# Fitting a minibinder to a beta helix protein

A surface that mixes hydrophobic side chains, acidic groups and loop backbone poses a chemical problem: a binder must displace water without leaving buried polar groups unpaired. Here the target is a right-handed beta helix domain-containing protein from an Acidobacteriota bacterium, and its partner is a 75-residue minibinder. All structures are modelled, and binding effects are predicted from them rather than measured.

Target sequence: MQGSNNSLRWNETTGNGYAVPNDDFGIGILSGDNNLVEENTAYGNTNGIIIFPPATNTRVRGNVVVGNPPIQQSTGVPGTAGVDIWDQSAPGATSFDKNICVTGVNAPCPNLAPSQVPRKPGL

Starting binder: SVVIEEQEEDYLILRAPSGRRYYAYKIKKRNEKGEKVYFFLITDLKTGEQYFHKVNAETEEEANRDALEYVLSLD

The predicted pose of the binder on its target:
């Protein structure tokens, strides 16, 4: 997504990525201000959701973002082989609420190892 | 038939007839129309392979049964 004051809602994204380097995503906020990422489902991607550095005032809420990457491809190290949510934006530029995710970088996910099947994801 | 080896609020441990075991992580949501939707992130406990299964069901029991049938289809 590029642009401002947009909503990305009720989308399902899967099977995106596996390229090297691991910057592919199910949902990406490339730039823009005041965008809403709400009630989406992202699974089986290299990364579930990436918020890129230029993005500001991004609101990410109520999404189901799990199995990114699938356990066979995960290293368990955020940012190296992909994670469910990777926030690359400036501190305070993105807010998170009520998302379901297991792994993340600068996002409120529990960061369980891939061999640890989640009982309750972080949000 | 698939057997439930363990059941908790947010997951099932399932055993298929072949003896293959799966962890089925359950997510409860509502879709755009407000209807109940269940998502299962199913992990083969031997290989780590993952399957994502979405179920529209009125009850959790119906959703669980659907997930068992799905796991059976993997076997």

Each step edits the incumbent, the best binder so far.

## Step 1

Problem: Does E32R/E49D disrupt association with the target?

Solution: No, predicted association is about the same, and the incumbent stays. Loop residue 32 lies against target Trp10 with either charge. On strand 5, the shorter Asp49 leaves target Gln72 and only grazes Ile71. The binder shifts, separating its Tyr25 from target Pro121.

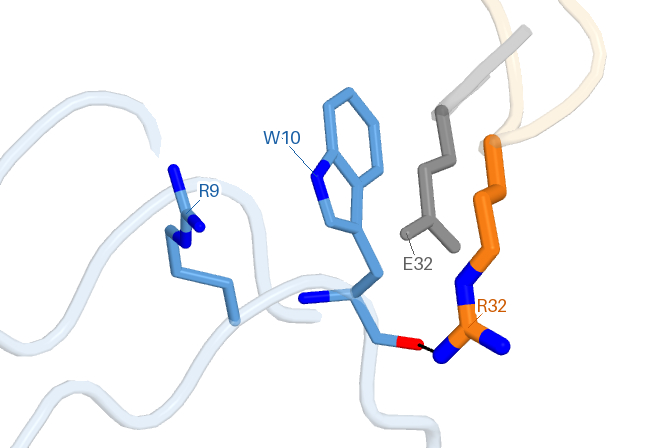
E32R beside target Arg9 and Trp10, with the old side chain gray, the new one orange and target residues blue. Throughout, dashed lines are the polar contacts of just the one model drawn; the text goes by what most predictions agree on, which may be fewer bonds.

## Step 2

Problem: Evaluate Y25R/E32H/L41M: better binder, worse or equivalent?

Solution: Worse, by prediction. In the incumbent, Tyr25 (strand 3), Glu32 and Leu41 (strand 4) meet target Pro121, Trp10 and Val66, respectively. The variant cannot be placed reliably, so its contacts offer no explanation.

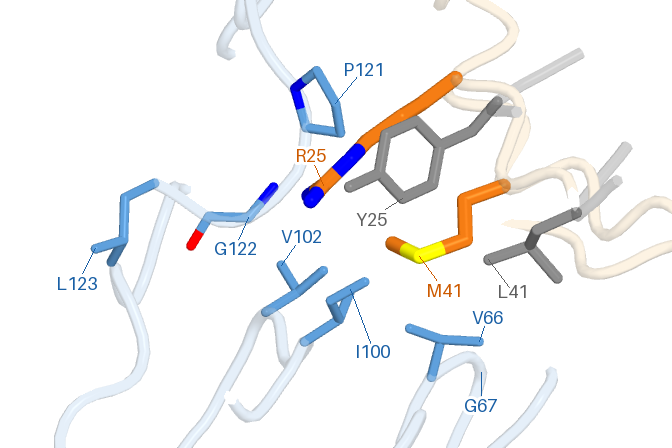
Y25R/L41M near target Val66 and Pro121.

## Step 3

Problem: Imagine the incumbent with R30Y/F39Q/F52W. How would affinity compare?

Solution: Predicted affinity is lower. Binder Arg30 originally brushes target Trp10, Phe39 covers target Thr41, and Phe52 on strand 5 spans target Thr41, Tyr43 and Val66. No dependable pose emerges; polar glutamine or bulkier tryptophan may fit this patch poorly.

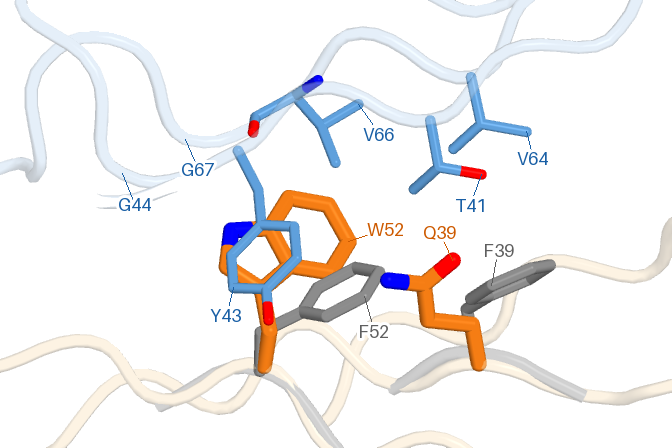
F39Q/F52W overlaid on the incumbent's pose, near target Thr41, Tyr43 and Val66.

## Step 4

Problem: Does Q50M/F52L disrupt association?

Solution: Yes, predicted association weakens. The edits replace Gln50, against target Ile71, and Phe52. The new arrangement is uncertain, but leucine, though hydrophobic, may not reproduce a flat ring's fit against target Tyr43.

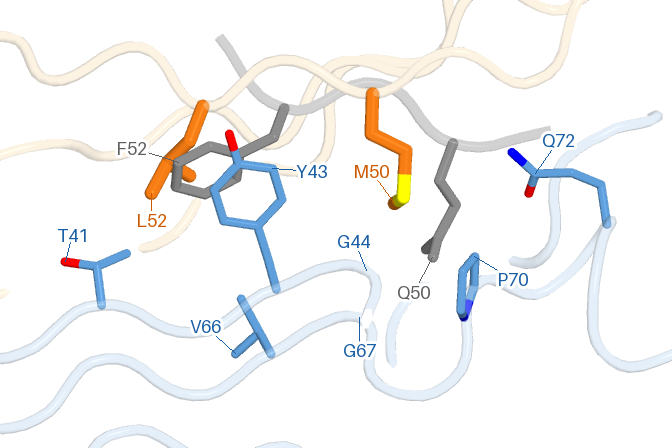
Q50M/F52L near target Tyr43, Val66 and Pro70.

## Step 5

Problem: Evaluate N31G/E49Q/K54R: better, worse or equivalent?

Solution: A better predicted binder, and all three edits carry forward. Gly31, like the asparagine before it, skims target Trp10. Residue 49 moves from target Gln72 onto Ile71, where a neutral amide may be easier to bury than a charge.

Yet Arg54 loses the lysine's salt bridge to target Glu12, while binder Tyr25 and Gln50 leave target Pro121 and Ile71. The contacts do not readily explain the gain.

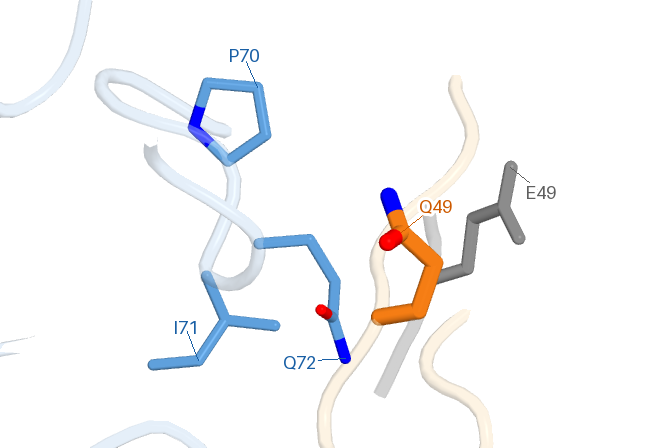
E49Q beside target Pro70, Ile71 and Gln72.

## Step 6

Problem: Imagine adding I27Q/L41Q/Q49F. How would affinity compare?

Solution: Predicted affinity is far lower. Binder Ile27 on strand 3 covers target Val64, Val66 and Ile100, with binder Leu41 sharing Val66. The variant has no trustworthy pose. Glutamines would probably pay to shed water against these hydrocarbons, though replacing Gln49 may also matter.

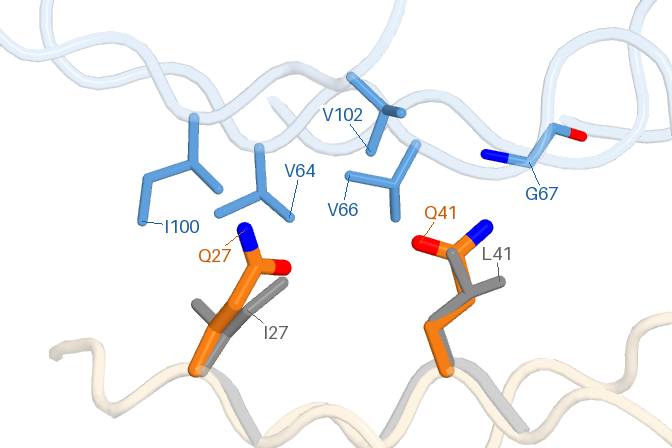
I27Q/L41Q overlaid on the incumbent's pose, near target Val64, Val66 and Ile100.

## Step 7

Problem: Does K29R/T47I/F52V disrupt association?

Solution: Yes, severely, in the prediction. Binder Lys29 forms a salt bridge with target Glu39, hydrogen-bonds to the Gly62 backbone and rests on Val64; binder Thr47 has no steady partner. The variant's placement is unresolved. Arginine may miss lysine's geometry, or valine may underfill Phe52's space.

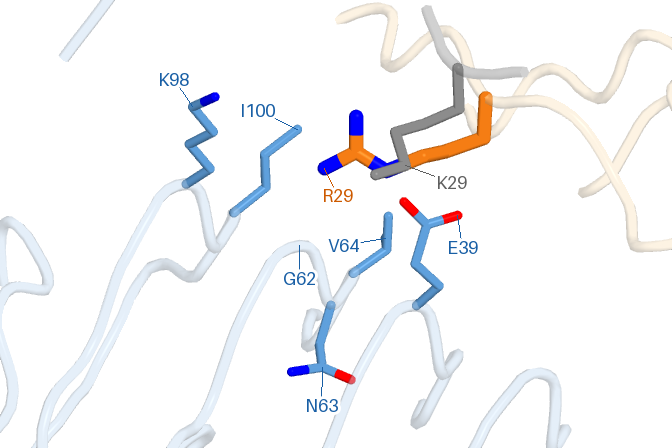
K29R near target Glu39, Gly62 and Val64.

## Step 8

Problem: Evaluate I27V/Q49M/R54D: better, worse or equivalent?

Solution: A far worse predicted binder, with no reliable pose. Valine shortens the side chain facing target Val64, Val66 and Ile100, methionine replaces the amide beside target Ile71, and Asp54 may repel target Glu12. Any could contribute.

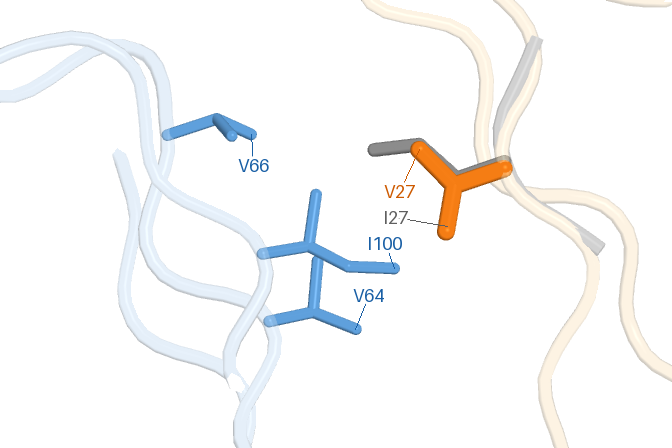
I27V overlaid on the incumbent's pose, near target Val64, Val66 and Ile100.

## Step 9

Problem: Suppose strand 3 carries R21L/Y23F. How would affinity compare?

Solution: Computed affinity is far lower. Arg21 has no steady target contact, and Tyr23 leans on target Val117, as phenylalanine seemingly could. The variant cannot be positioned confidently, and the drop remains unexplained.

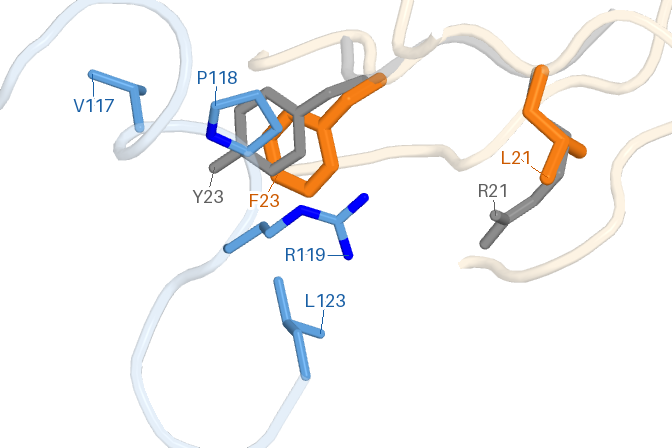
R21L/Y23F near target Val117, Pro118 and Arg119.

## Step 10

Problem: Does G31N/E32R/Q49E disrupt association?

Solution: Yes, predicted association falls sharply. Residues 31 and 32 adjoin target Trp10 in the incumbent, and Gln49 meets target Ile71. Restoring a charge at 49 may be costly, but without a dependable pose this is conjecture.

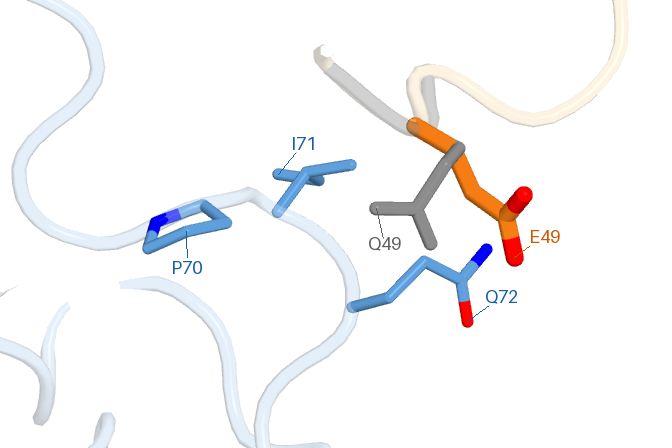
Q49E overlaid on the incumbent's pose, beside target Ile71.

## Step 11

Problem: Evaluate G31N/Q49E/N56Q: better, worse or equivalent?

Solution: Worse, by prediction, with uncertain placement. Loop residue Asn56 has no steady target contact to lose. Both variants restoring Asn31 and Glu49 fall behind, suggesting that Gly31, Gln49 or both contribute to step 5's gain.

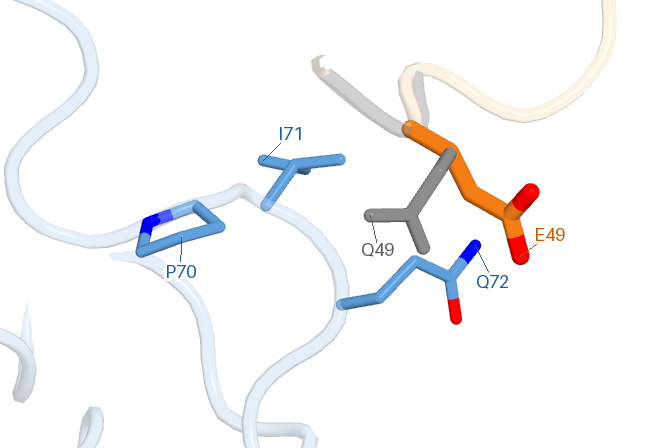
Q49E superimposed on the incumbent's pose, near target Pro70, Ile71 and Gln72.

## Step 12

Problem: Imagine adding E6F/Y23Q/F39M. How would affinity compare?

Solution: Predicted affinity is higher, and this becomes the incumbent. Residue 6 on strand 1 loses faint contacts with target Lys120 and Leu123, and residue 23 leaves target Val117. Met39 keeps the contact with target Val64 that Phe39 makes by this stage. Binder Arg54 gains a hydrogen bond to target Thr41, so the benefit may be indirect.

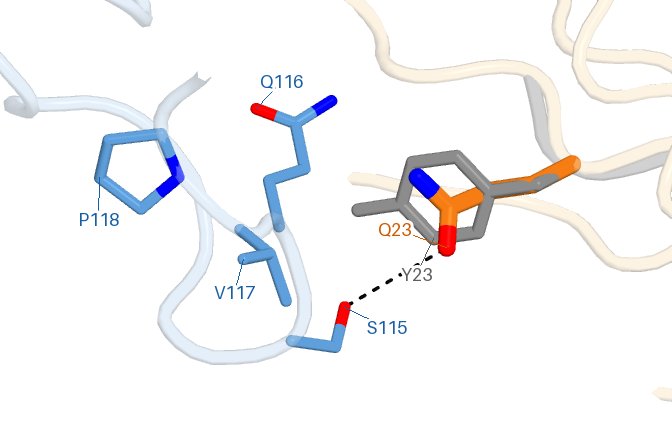
Y23Q near target Ser115, Gln116 and Val117.

## Step 13

Problem: Does Q23L/E32K/F52E disrupt association?

Solution: Yes, predicted association is much weaker, and no convincing pose results. Gln23 has no steady partner, while Glu32 meets target Trp10. Replacing Phe52's ring with a carboxylate against target Tyr43 and Val66 is a plausible cause, though it is not isolated.

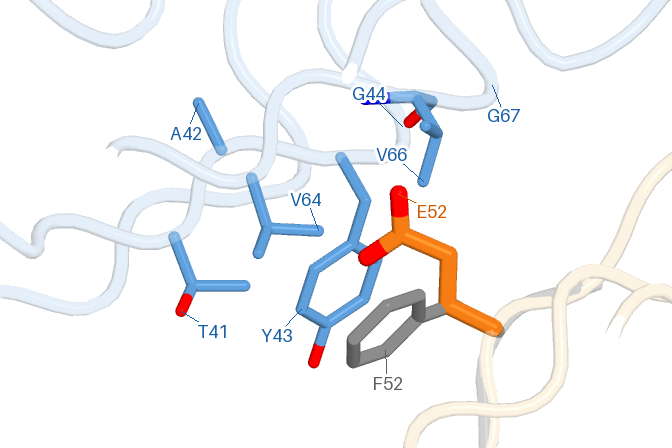
F52E overlaid on the incumbent's pose, near target Thr41, Tyr43 and Val66.

## Step 14

Problem: Evaluate Y25N/K46E: better, worse or equivalent?

Solution: A better predicted binder, and both edits are kept. Asn25 retains tyrosine's contact with target Leu112 and adds a hydrogen bond to the Ala113 backbone. The binder shifts, bringing Gln23 onto target Ser115 and Ile27 onto target Leu112. The small amide may let this target loop nestle closer. Binder loop residue 46 has no steady contact either way, although its charge reversal could act at a distance.

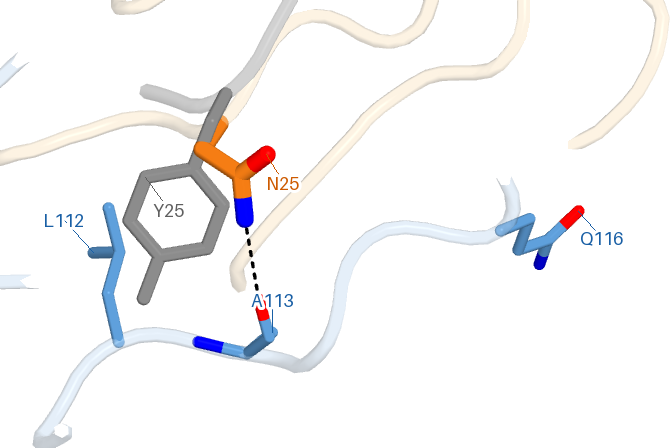
Y25N beside target Leu112, Ala113 and Gln116.

## Step 15

Problem: Imagine the incumbent with D10K/N25Y/L45F. How would affinity compare?

Solution: Predicted affinity is far lower. The pose shifts, residue 25 loses target Leu112 and the Ala113 hydrogen bond, and binder Ile27 also leaves Leu112. Loop residue 45 trades a faint touch on target Gln116 for packing against Arg119, binder Tyr11 gains target Val117, and residue 10 remains unengaged. These gains apparently cannot offset the losses, consistent with a role for Asn25.

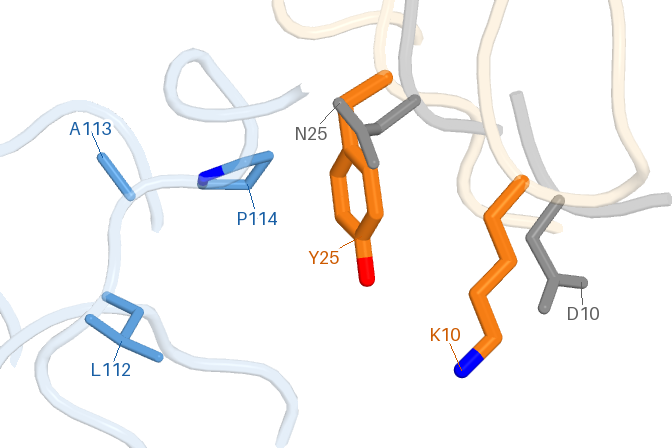
D10K/N25Y with target Leu112, Ala113 and Pro114.

## Step 16

Problem: Does E32K/F52L disrupt association?

Solution: Yes, greatly, in the prediction. The replaced side chains face target Trp10 and the patch around Tyr43, and their new contacts are unresolved. As in step 4, leucine may substitute poorly for phenylalanine, but Lys32 could share responsibility.

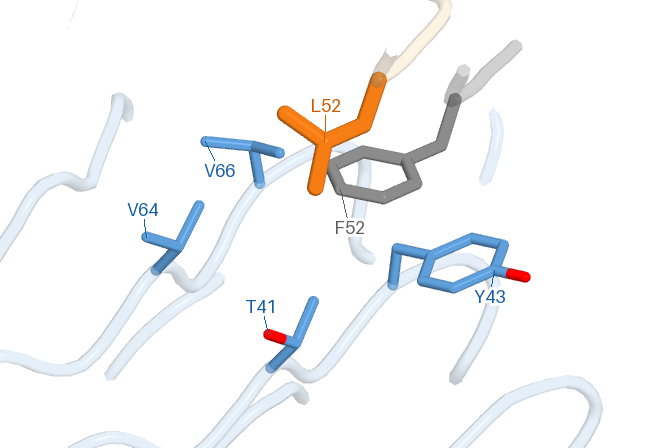
F52L near target Thr41, Tyr43 and Val66.

## Step 17

Problem: Evaluate E32Q/Q49K: better, worse or equivalent?

Solution: A far worse predicted binder. Glu32 and Gln49 lie against target Trp10 and Ile71, respectively, in the incumbent. Lysine's charge may be unwelcome beside isoleucine, but there is no reliable pose to show this.

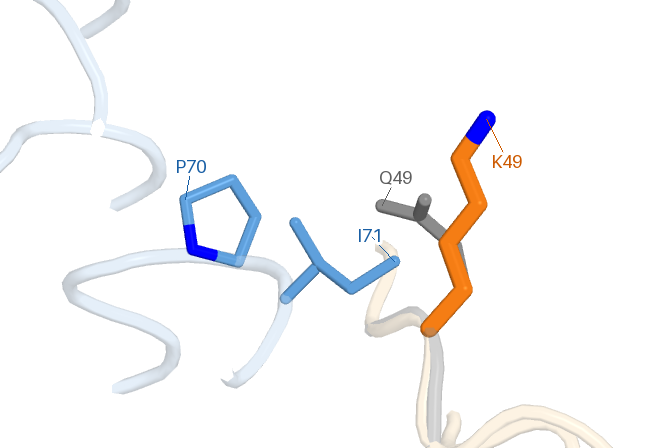
Q49K overlaid on the incumbent's pose, beside target Pro70 and Ile71.

## What this target wants

The best design comes from step 14. It carries E6F/Y23Q/Y25N/N31G/F39M/K46E/E49Q/K54R and is predicted to bind far better than the start, with a confidently modelled interface.

Final binder: SVVIEFQEEDYLILRAPSGRRYQANKIKKRGEKGEKVYMFLITDLETGQQYFHRVNAETEEEANRDALEYVLSLD

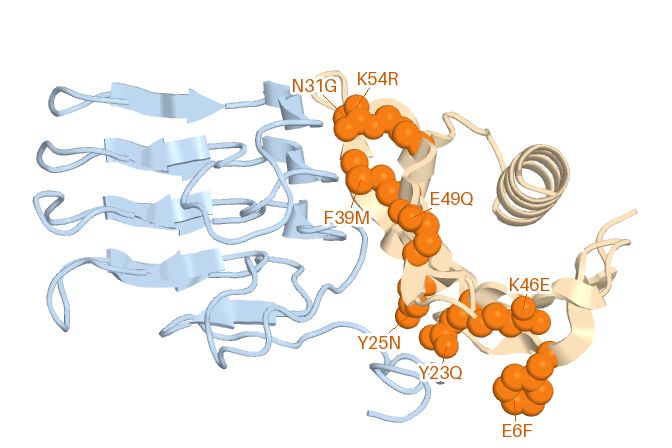
The final complex, with the target pale blue, the binder pale orange and side chains that differ from the start as orange spheres.

The predictions favor a hydrophobic center: binder Ile27, Met39 and Leu41 over target Val64, Val66, Ile100 and Leu112, with binder Phe52 across target Thr41, Tyr43 and Val66. Every variant replacing Phe52 fares worse. Around this center, they favor positive side chains, with Lys29 pairing with target Glu39 and Arg54 with target Glu12 in the final model.

Along the target's loops, they favor neutral amides. Binder Asn25 and Gln23 hydrogen-bond to the backbone of target Ala113 and Gln116, and Gln49 rests on target Ile71. Binder Gln50 adds a backbone-to-backbone hydrogen bond with target Pro70, while Glu32 stays against target Trp10.

They disfavor polar replacements at binder positions 27, 41 and 52, an acid at 54 and, once the amides are in place, a charge at 49 or tyrosine at 25. Because every step combines edits, each of these single-position preferences remains an inference.